Designing a nanobody against a bacterial methyltransferase DNA-binding domain

A phenylalanine in a loop near the end of the target's chain is the landmark of this site, and the starting nanobody gathers framework and CDR2 side chains around it. The target is a bacterial protein containing a methylated-DNA-[protein]-cysteine S-methyltransferase DNA-binding domain. All structures and binding outcomes here are computed rather than measured.

Target sequence: MQGKVQQTEFYRKIVAVVCSIPPGRVASYGQVAALAGFPGYARHVSRVLRAVPDGDEVPWHRVLSAEGRVRIPHAAGAQVQRQLLLQEGVAVDGRRVDLKRFGWDPFAGK

Starting nanobody: DVQLQASGGGSVQAGGSLRLSCVASQNISYLVVLGWYRQVPGSQRERVALIVGASIKYAGSVEGRFTISRDNAKNSIYLQMNNLKPEDSAVYYCRAGSRRDYWGQGTQVTVSS

Folding the sequences together gives this model.
């Protein structure tokens, strides 16, 4: 195990939040960072999600930009992300998802 | 599966305090959602306090009087209840989870005038 707190604690907290996004819902990078306890660290969330091994069951596809745009920086990745979202019933218009309609509110319900 | 054991309920006079505890059977460090709910017979269970990651939200009726907290080392969730009122009387249930929810068995709180 590397001795860096960032690699063990930060990574785990980001992944835990992302794994909590239910199917059919999406969250922004900034929302994930804030819920993980690192507000303002949206770019770090993006880097973590790019580094997730393909074999892991982390639903990176449920994380979008604040504008609702599919922004994984690989062309095959953007197509895969769109496909996974459509399979979960999330409407994707080009590269855009309506966050008012599909955004995750973890405090929803009573 | 995570099993939750709630305790700390009891009878108290209005204005008093109680501290509820909820001990989990597994490590709660990776559980994103932790909460306390309450239920009066004949009514639906209502949210009292909820932690989601680093964010906390309270029901308006308890804000300023109740404090939810966690102790990851003890696998425990707490609800400190101050300035208790008769309308706080209910069975209190702890909740923990991420995609799946786990619930404690409940602990009775009774506040007399």
């Amino acid at each position: 195990m590397q001795g860096k707190v960032q690699q063990t604690e930060f990574y785990r907290k980001i992944v835990a939040v992302v794994c909590s996004i239910p199917p059919g819902r999406v969250a922004s990078y900034g929302q994930v960072a804030a819920l993980a306890g690192f507000p303002g660290y949206a770019r770090h969330v993006s880097r973590v999600l790019r580094a997730v091994p393909d074999g892991d069951e982390v639903p990176w596809h449920r994380v979008l930009s604040a504008e609702g745009r599919v922004r994984i920086p690989h062309a095959a990745g953007a197509q895969v992300q769109r496909q996974l979202l459509l399979q979960e019933g999330v409407a994707v218009d080009g590269r855009r998802v309506d966050l008012k309609r599909f955004g995750w509110d973890p405090f929803a319900g009573k | 599966d995570v099993q939750l054991q709630a305790s700390g309920g009891g009878s108290v006079q209005a204005g008093g305090s109680l501290r509820l505890s909820c001990v989990a059977s597994q490590n709660i460090s990776y559980l994103v959602v932790l909460g306390w709910y309450r239920q009066v017979p004949g009514s639906q269970r209502e949210r009292v306090a909820l932690i989601v990651g680093a964010s906390i939200k309270y029901a308006g009726s308890v804000e300023g009087r109740f404090t939810i907290s966690r102790d990851n080392a003890k696998n425990s969730i707490y609800l400190q209840m101050n300035n208790l009122k008769p309308e706080d009387s209910a069975v209190y249930y702890c909740r923990a989870g991420s995609r799946r929810d786990y619930w404690g068995q409940g602990t009775q709180v009774t506040v007399s005038s």

Numbering runs sequentially along each chain, not by an antibody scheme. The phenylalanine is the target's Phe107, met by the nanobody's Arg47, Leu50, Val52, Ser55 and Lys57. CDR1 lies against a target helix bearing Arg12, Ala16 and Ser20. Each trial makes substitutions in the current lead, the best nanobody so far, which is initially the starting design.

Trial 1. Leucine 31 to phenylalanine, in CDR1, is compared with the current lead, and the lead is the better predicted binder. Neither side chain makes steady contact with the target, while neighboring Val32 loses its packing on the target's Ser20. The effect may therefore be indirect, through the shape of the loop.

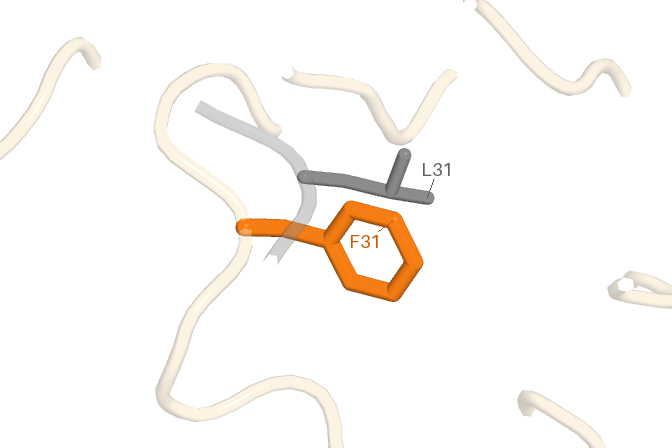
Leucine 31 to phenylalanine, with the old side chain gray and the new one orange; target residues, blue in these close-ups, are too distant to be drawn here. In every panel, a dashed line is a polar contact in that particular model; the text goes by what most predictions agree on, which may be fewer bonds.

Trial 2. Valine 32 to leucine, in CDR1, is predicted to be unfavorable for binding. Valine packs on the target's Ala16 and Ser20, whereas leucine leaves Ala16 and reaches Val17, Ser20 and Trp104. The longer side chain finds new partners but probably fits less well against the helix, and it is not kept.

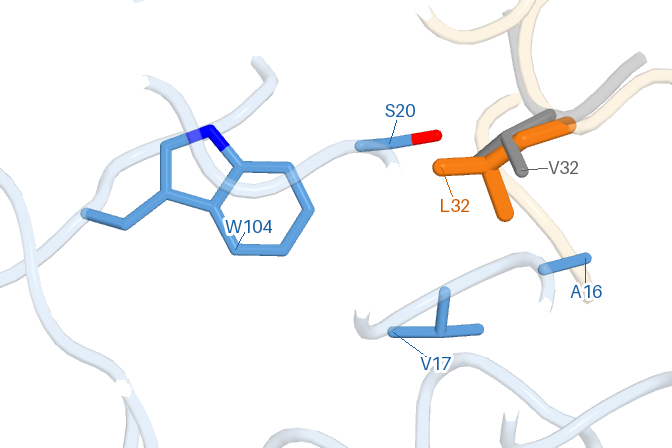
Valine 32 to leucine, with the target's Ala16, Val17, Ser20 and Trp104.

Trial 3. With arginine 99 to threonine and aspartate 101 to proline, both in CDR3, predicted binding improves. Arginine only grazes the target's Cys19, threonine lightly brushes Ser20 through Pro23, and position 101 has no steady contact before or after. The clearest gain is next door, where the nanobody's Ser98 now packs on the target's Ser20 and hydrogen-bonds to its backbone. The pair may settle the loop into a better shape, though neither can be credited alone. This becomes the current lead.

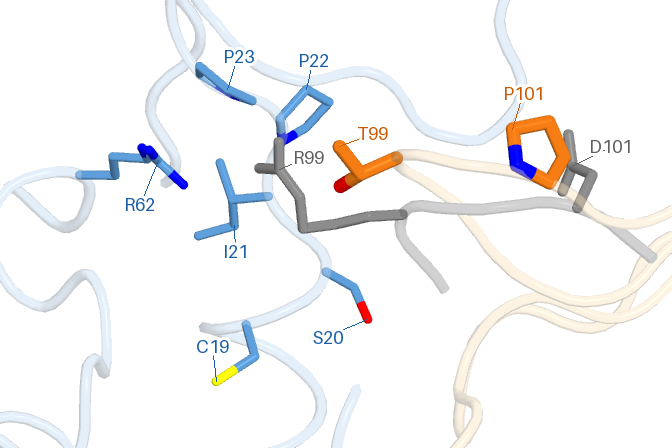
Arginine 99 to threonine and aspartate 101 to proline, with the target's Cys19 through Pro23 and Arg62.

Trial 4. Between serine 98 to asparagine, in CDR3, and the current lead, the prediction favors the lead. Asparagine still packs on the target's Ser20 but loses the hydrogen bond to its backbone, and the nanobody's Val32 comes away from the target's Val17. Serine's short hydroxyl seems better placed for that bond than a longer amide.

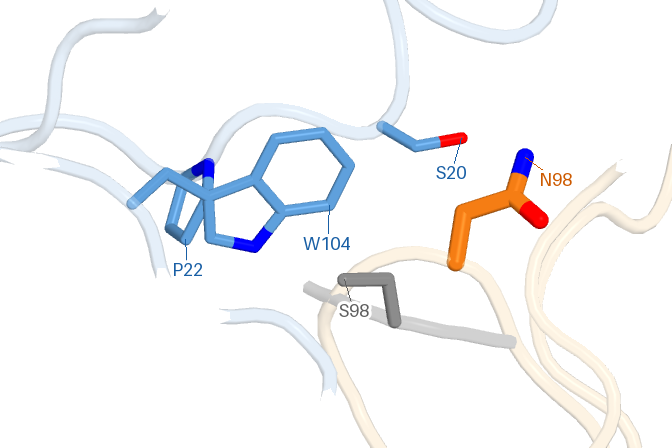
Serine 98 to asparagine, with the target's Ser20, Pro22 and Trp104.

Trial 5. Leucine 50 to glycine in CDR2, together with serine 98 to alanine, is computed to be very unfavorable for binding. Glycine has no side chain to pack on the target's Phe107, and alanine still touches the target's Ser20 but has no hydroxyl to bond with it. The backbone hydrogen bond between the nanobody's Arg47 and the target's Lys110 also goes. Either substitution could be responsible, and both are dropped.

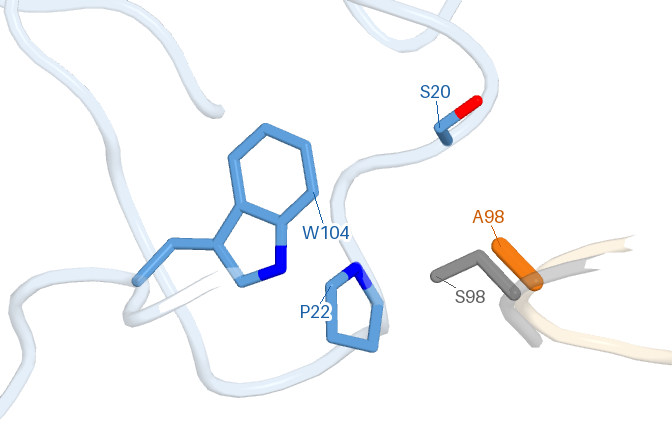
Serine 98 to alanine, with the target's Ser20, Pro22 and Trp104.

Trial 6. With valine 52 to leucine and glycine 53 to leucine, both in CDR2, predicted binding worsens sharply. In the lead, Val52 nestles among the target's Leu35, Pro106 and Phe107, and Gly53 just skims Leu35. The variant cannot be placed reliably on the target, so its contacts are unknown, but two larger side chains may crowd this spot.

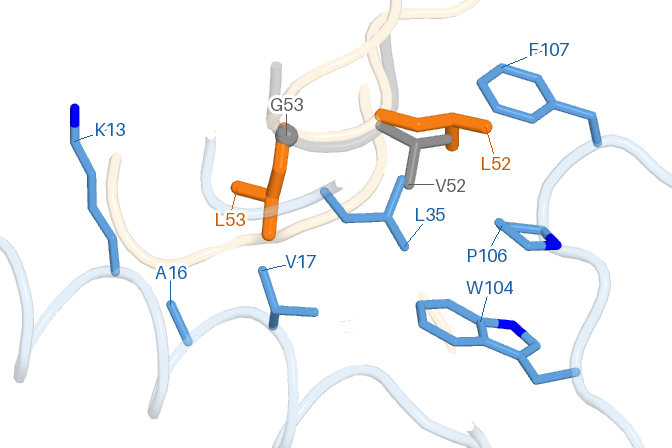
Valine 52 to leucine and glycine 53 to leucine, laid onto the earlier pose, with target residues including Leu35, Pro106 and Phe107.

Trial 7. Valine 32 to leucine is tried on the lead with its altered CDR3, and the lead is by far the better predicted binder. Valine here packs on the target's Ala16 and Val17, while leucine again reaches Val17, Ser20 and Trp104. The nanobody also loses the hydrogen bonds from Ser98 and Arg47 to the backbones of the target's Ser20 and Lys110, suggesting that bulk here disturbs the wider interface.

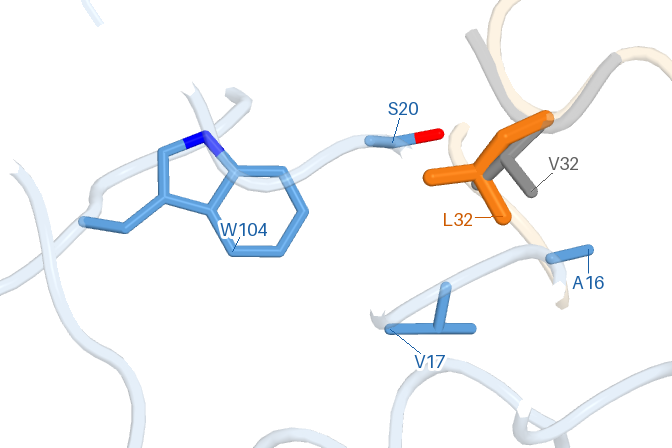
Valine 32 to leucine, with the target's Ala16, Val17, Ser20 and Trp104.

Trial 8. Leucine 50 to methionine with valine 52 to serine, in CDR2, is predicted to be strongly unfavorable for binding. Both original residues pack on the target's Phe107, and the variant has no dependable modelled position. A more flexible chain and a polar hydroxyl may make a poorer seat for the ring. The lead stands.

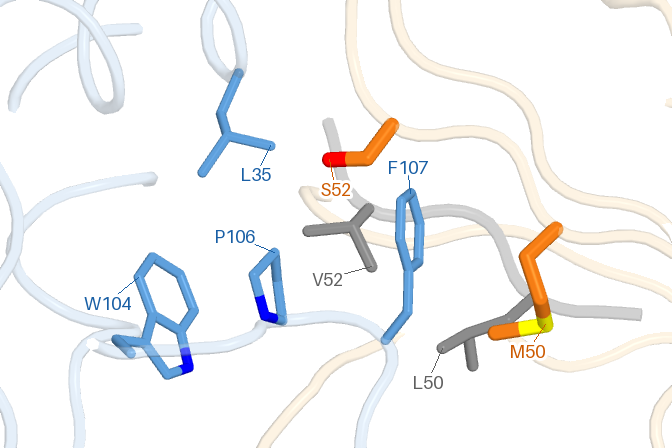
Leucine 50 to methionine and valine 52 to serine, with the target's Leu35, Trp104, Pro106 and Phe107.

Trial 9. After serine 55 to aspartate in CDR2 and serine 98 to isoleucine in CDR3, predicted binding falls steeply. No trustworthy complex emerges. Aspartate would put a charge where serine touches the target's Phe107, and isoleucine cannot make the side-chain hydrogen bond to the target's Ser20. Either could be costly, and neither is kept.

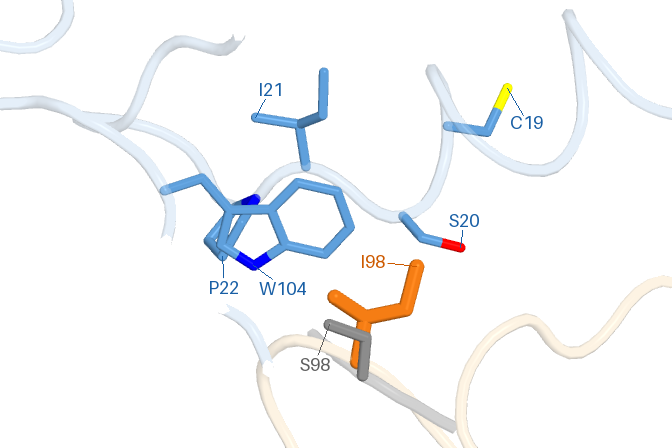
Serine 98 to isoleucine, laid onto the earlier pose, with the target's Cys19 through Pro22 and Trp104.

Trial 10. Set against alanine 54 to glycine with serine 55 to glutamate, in CDR2, the current lead is much the better predicted binder. In the lead, Ala54 forms a backbone-to-backbone hydrogen bond with the target's Leu35, and Ser55 rests on the target's Phe107. The variant's placement is uncertain. Glycine may loosen the turn, or glutamate's charge may suit the ring poorly.

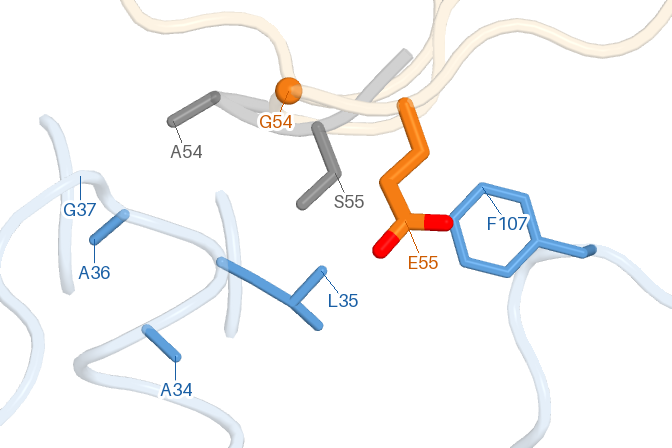
Alanine 54 to glycine and serine 55 to glutamate, with the target's Ala34 through Gly37 and Phe107.

Trial 11. Valine 52 to isoleucine is computed to be highly unfavorable for binding. Isoleucine keeps valine's branching and adds just one carbon, yet no convincing complex forms in the model. This suggests that the space among the target's Leu35, Pro106 and Phe107 is closely fitted to valine, which stays.

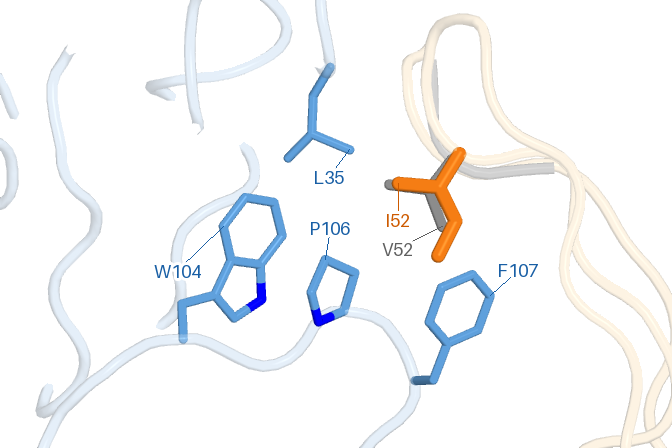
Valine 52 to isoleucine, with the target's Leu35, Trp104, Pro106 and Phe107.

Trial 12. With lysine 57 to tryptophan, in CDR2, predicted binding worsens greatly. Lysine packs on the target's Phe107, where its long, flexible chain can lie along the ring. The variant has no reliable placement, so one can only infer that a rigid double ring is a poor replacement. Lysine is retained.

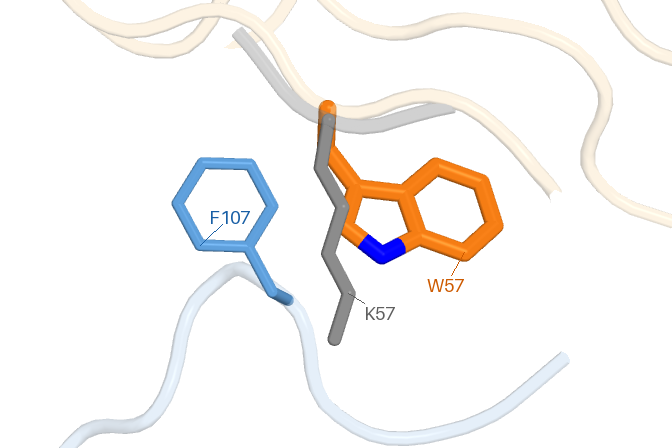
Lysine 57 to tryptophan, laid onto the earlier pose, with the target's Phe107.

Trial 13. Between valine 52 to isoleucine with serine 98 to glycine and the current lead, the prediction strongly favors the lead. Again the variant cannot be positioned with confidence. Glycine removes the hydroxyl that bonds to the target's Ser20, but isoleucine alone causes a large predicted loss, so little is learned about glycine.

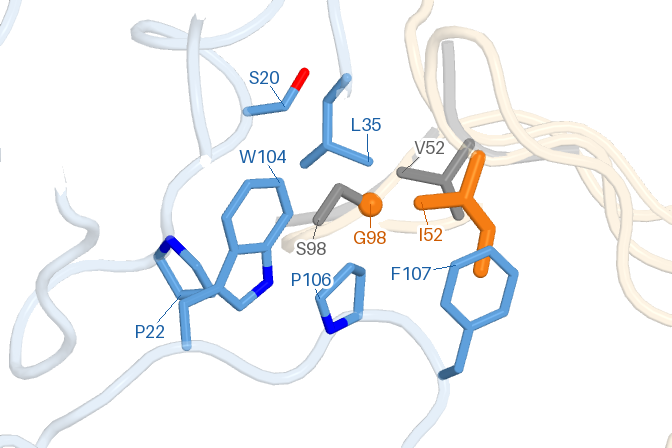
Valine 52 to isoleucine and serine 98 to glycine, laid onto the earlier pose, with target residues including Ser20, Leu35 and Phe107.

Trial 14. Valine 32 to serine is predicted to be favorable for binding. Serine keeps valine's packing on the target's Ala16 and Val17 and adds hydrogen bonds to Ser20 and the backbone of Ala16. The nanobody's Val52 also gains contact with the target's Trp104. A smaller side chain may let the surfaces sit closer, with the hydroxyl as a possible extra help. This becomes the current lead.

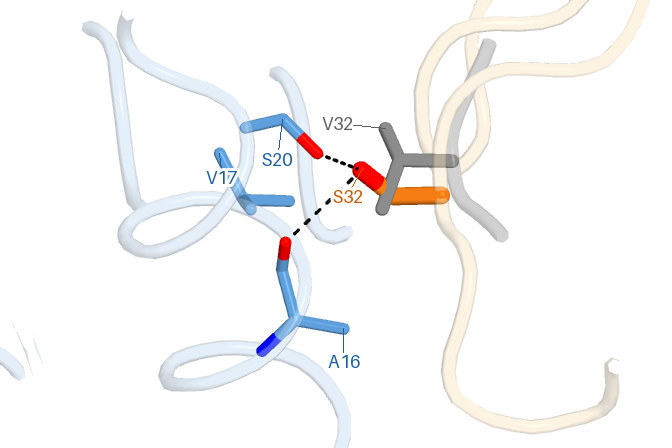
Valine 32 to serine, with the target's Ala16, Val17 and Ser20.

Trial 15. After alanine 54 to aspartate and serine 55 to proline, predicted binding drops sharply, and the model gives no credible complex. Proline restricts the backbone and could distort the turn that bonds to the target's Leu35, while aspartate brings charge to a largely nonpolar patch. Both are discarded.

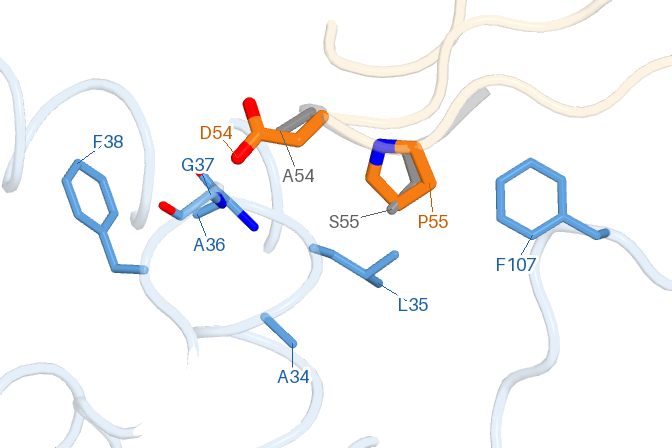
Alanine 54 to aspartate and serine 55 to proline, laid onto the earlier pose, with the target's Ala34 through Phe38 and Phe107.

Trial 16. Compared with valine 52 to phenylalanine plus alanine 54 to arginine, the current lead is predicted to bind far better. Its Val52 touches the target's Leu35, Trp104, Pro106 and Phe107, and its Ala54 backbone bonds to Leu35. The variant's contacts cannot be determined, but crowding is plausible where even isoleucine seems too large.

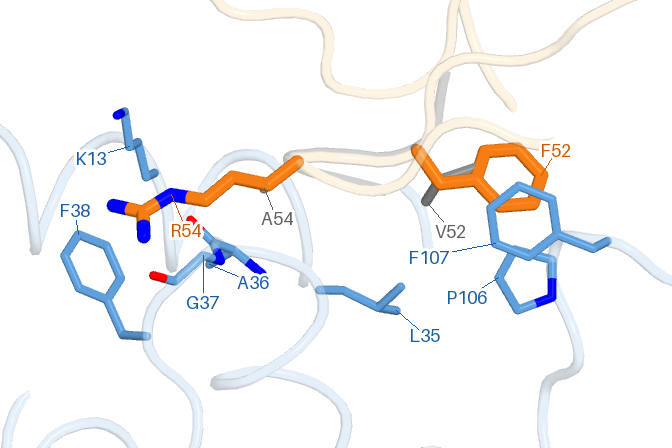
Valine 52 to phenylalanine and alanine 54 to arginine, laid onto the earlier pose, with target residues including Leu35, Pro106 and Phe107.

Trial 17. Leucine 31 to phenylalanine with serine 32 to alanine is computed to be favorable for binding. Phenylalanine just brushes the target's Ala16, and alanine packs on Ala16 and Val17 without serine's hydrogen bonds. The nanobody's Ser29 and Tyr30 gain packing on the target's Arg12, while its Val52 leaves Trp104. Small size may thus matter more than polarity at position 32. Phenylalanine alone lowers predicted binding in trial 1, so its effect may depend on its neighbors, but neither substitution is isolated here. Both enter the current lead.

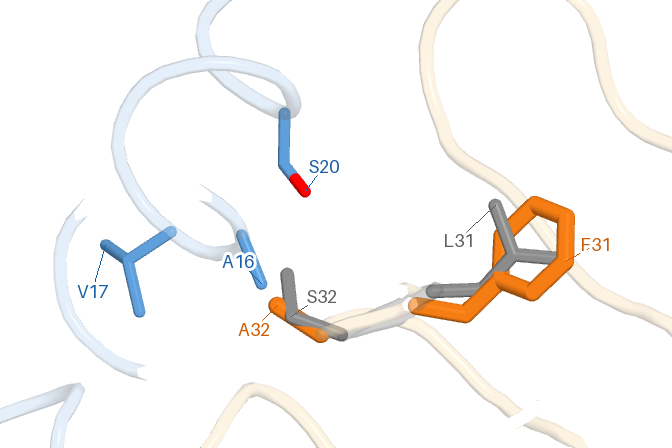
Leucine 31 to phenylalanine and serine 32 to alanine, with the target's Ala16, Val17 and Ser20.

Trial 18. With phenylalanine 31 to leucine and leucine 50 to histidine, predicted binding worsens greatly. Histidine still packs on the target's Phe107 and adds a hydrogen bond to the backbone of Pro106. However, Leu31 has no steady target contact, and the nanobody's Ser29 and Tyr30 lose their packing on the target's Arg12. That loss might reflect the missing ring in CDR1, though histidine could also be at fault. The lead stands.

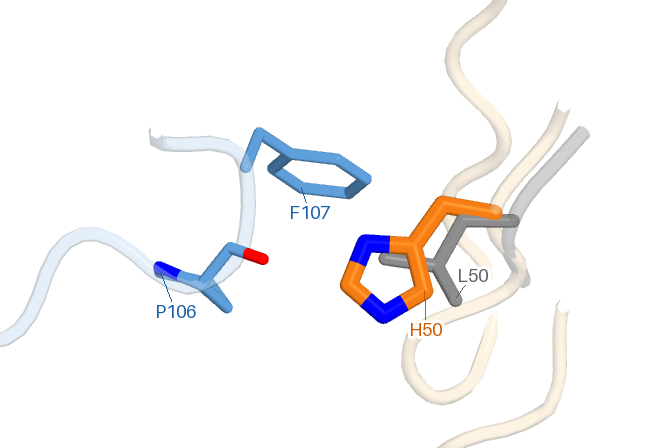
Leucine 50 to histidine, with the target's Pro106 and Phe107.

Trial 19. Between serine 29 to glutamine in CDR1 with lysine 57 to glutamine and the current lead, the lead is much the better predicted binder. Its Ser29 packs on the target's Arg12 and bonds to it through the backbone, while its Lys57 lies on the target's Phe107. The variant has no reliable placement, leaving open which change matters more.

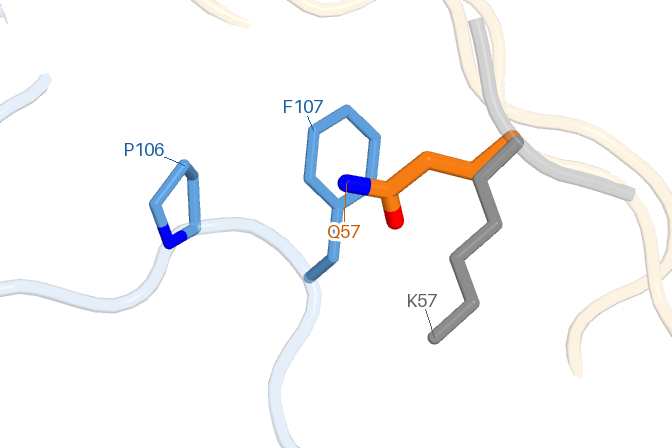
Lysine 57 to glutamine, laid onto the earlier pose, with the target's Pro106 and Phe107.

The best design overall is that of trial 17, which differs from the start by Phe31, Ala32, Thr99 and Pro101. It is predicted to bind far better than the starting nanobody, with a confidently modelled interface.

Final nanobody: DVQLQASGGGSVQAGGSLRLSCVASQNISYFAVLGWYRQVPGSQRERVALIVGASIKYAGSVEGRFTISRDNAKNSIYLQMNNLKPEDSAVYYCRAGSTRPYWGQGTQVTVSS

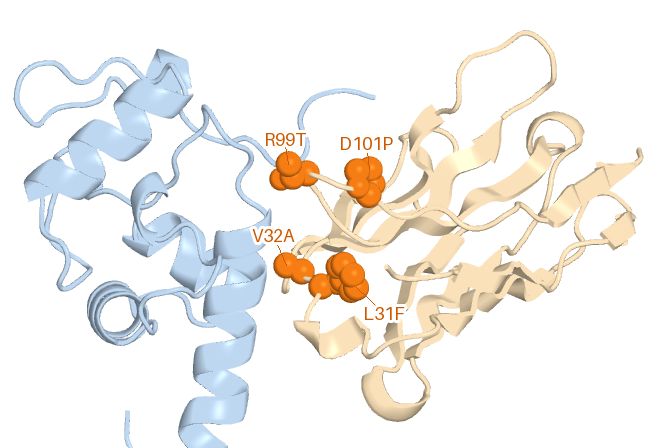
The final complex, with the target pale blue, the nanobody pale orange and the side chains that differ from the start as orange spheres.

Around the target's Phe107, the predictions favor keeping the nanobody's Leu50, Val52, Ser55 and Lys57, with Ala54 bonding backbone to backbone with the target's Leu35. Framework Arg47, never varied, packs here too and hydrogen-bonds along the target's backbone from Phe107 to Lys110. Every variant that alters CDR2 is predicted to bind far worse, although only isoleucine at 52 and tryptophan at 57 are tested alone.

Along the target's helix, the predictions favor a small residue at nanobody position 32, either serine or alanine paired with Phe31, and Ser29 and Tyr30 against the target's Arg12. In CDR3 they favor Ser98, whose hydroxyl reaches the backbone of the target's Ser20, supported by the pair of Thr99, which packs on the target's Pro23, and Pro101. They argue against extra bulk at positions 32, 52 and 57, against giving up the hydroxyl at 98 and, less certainly, against charge or proline in the turn at 54 and 55.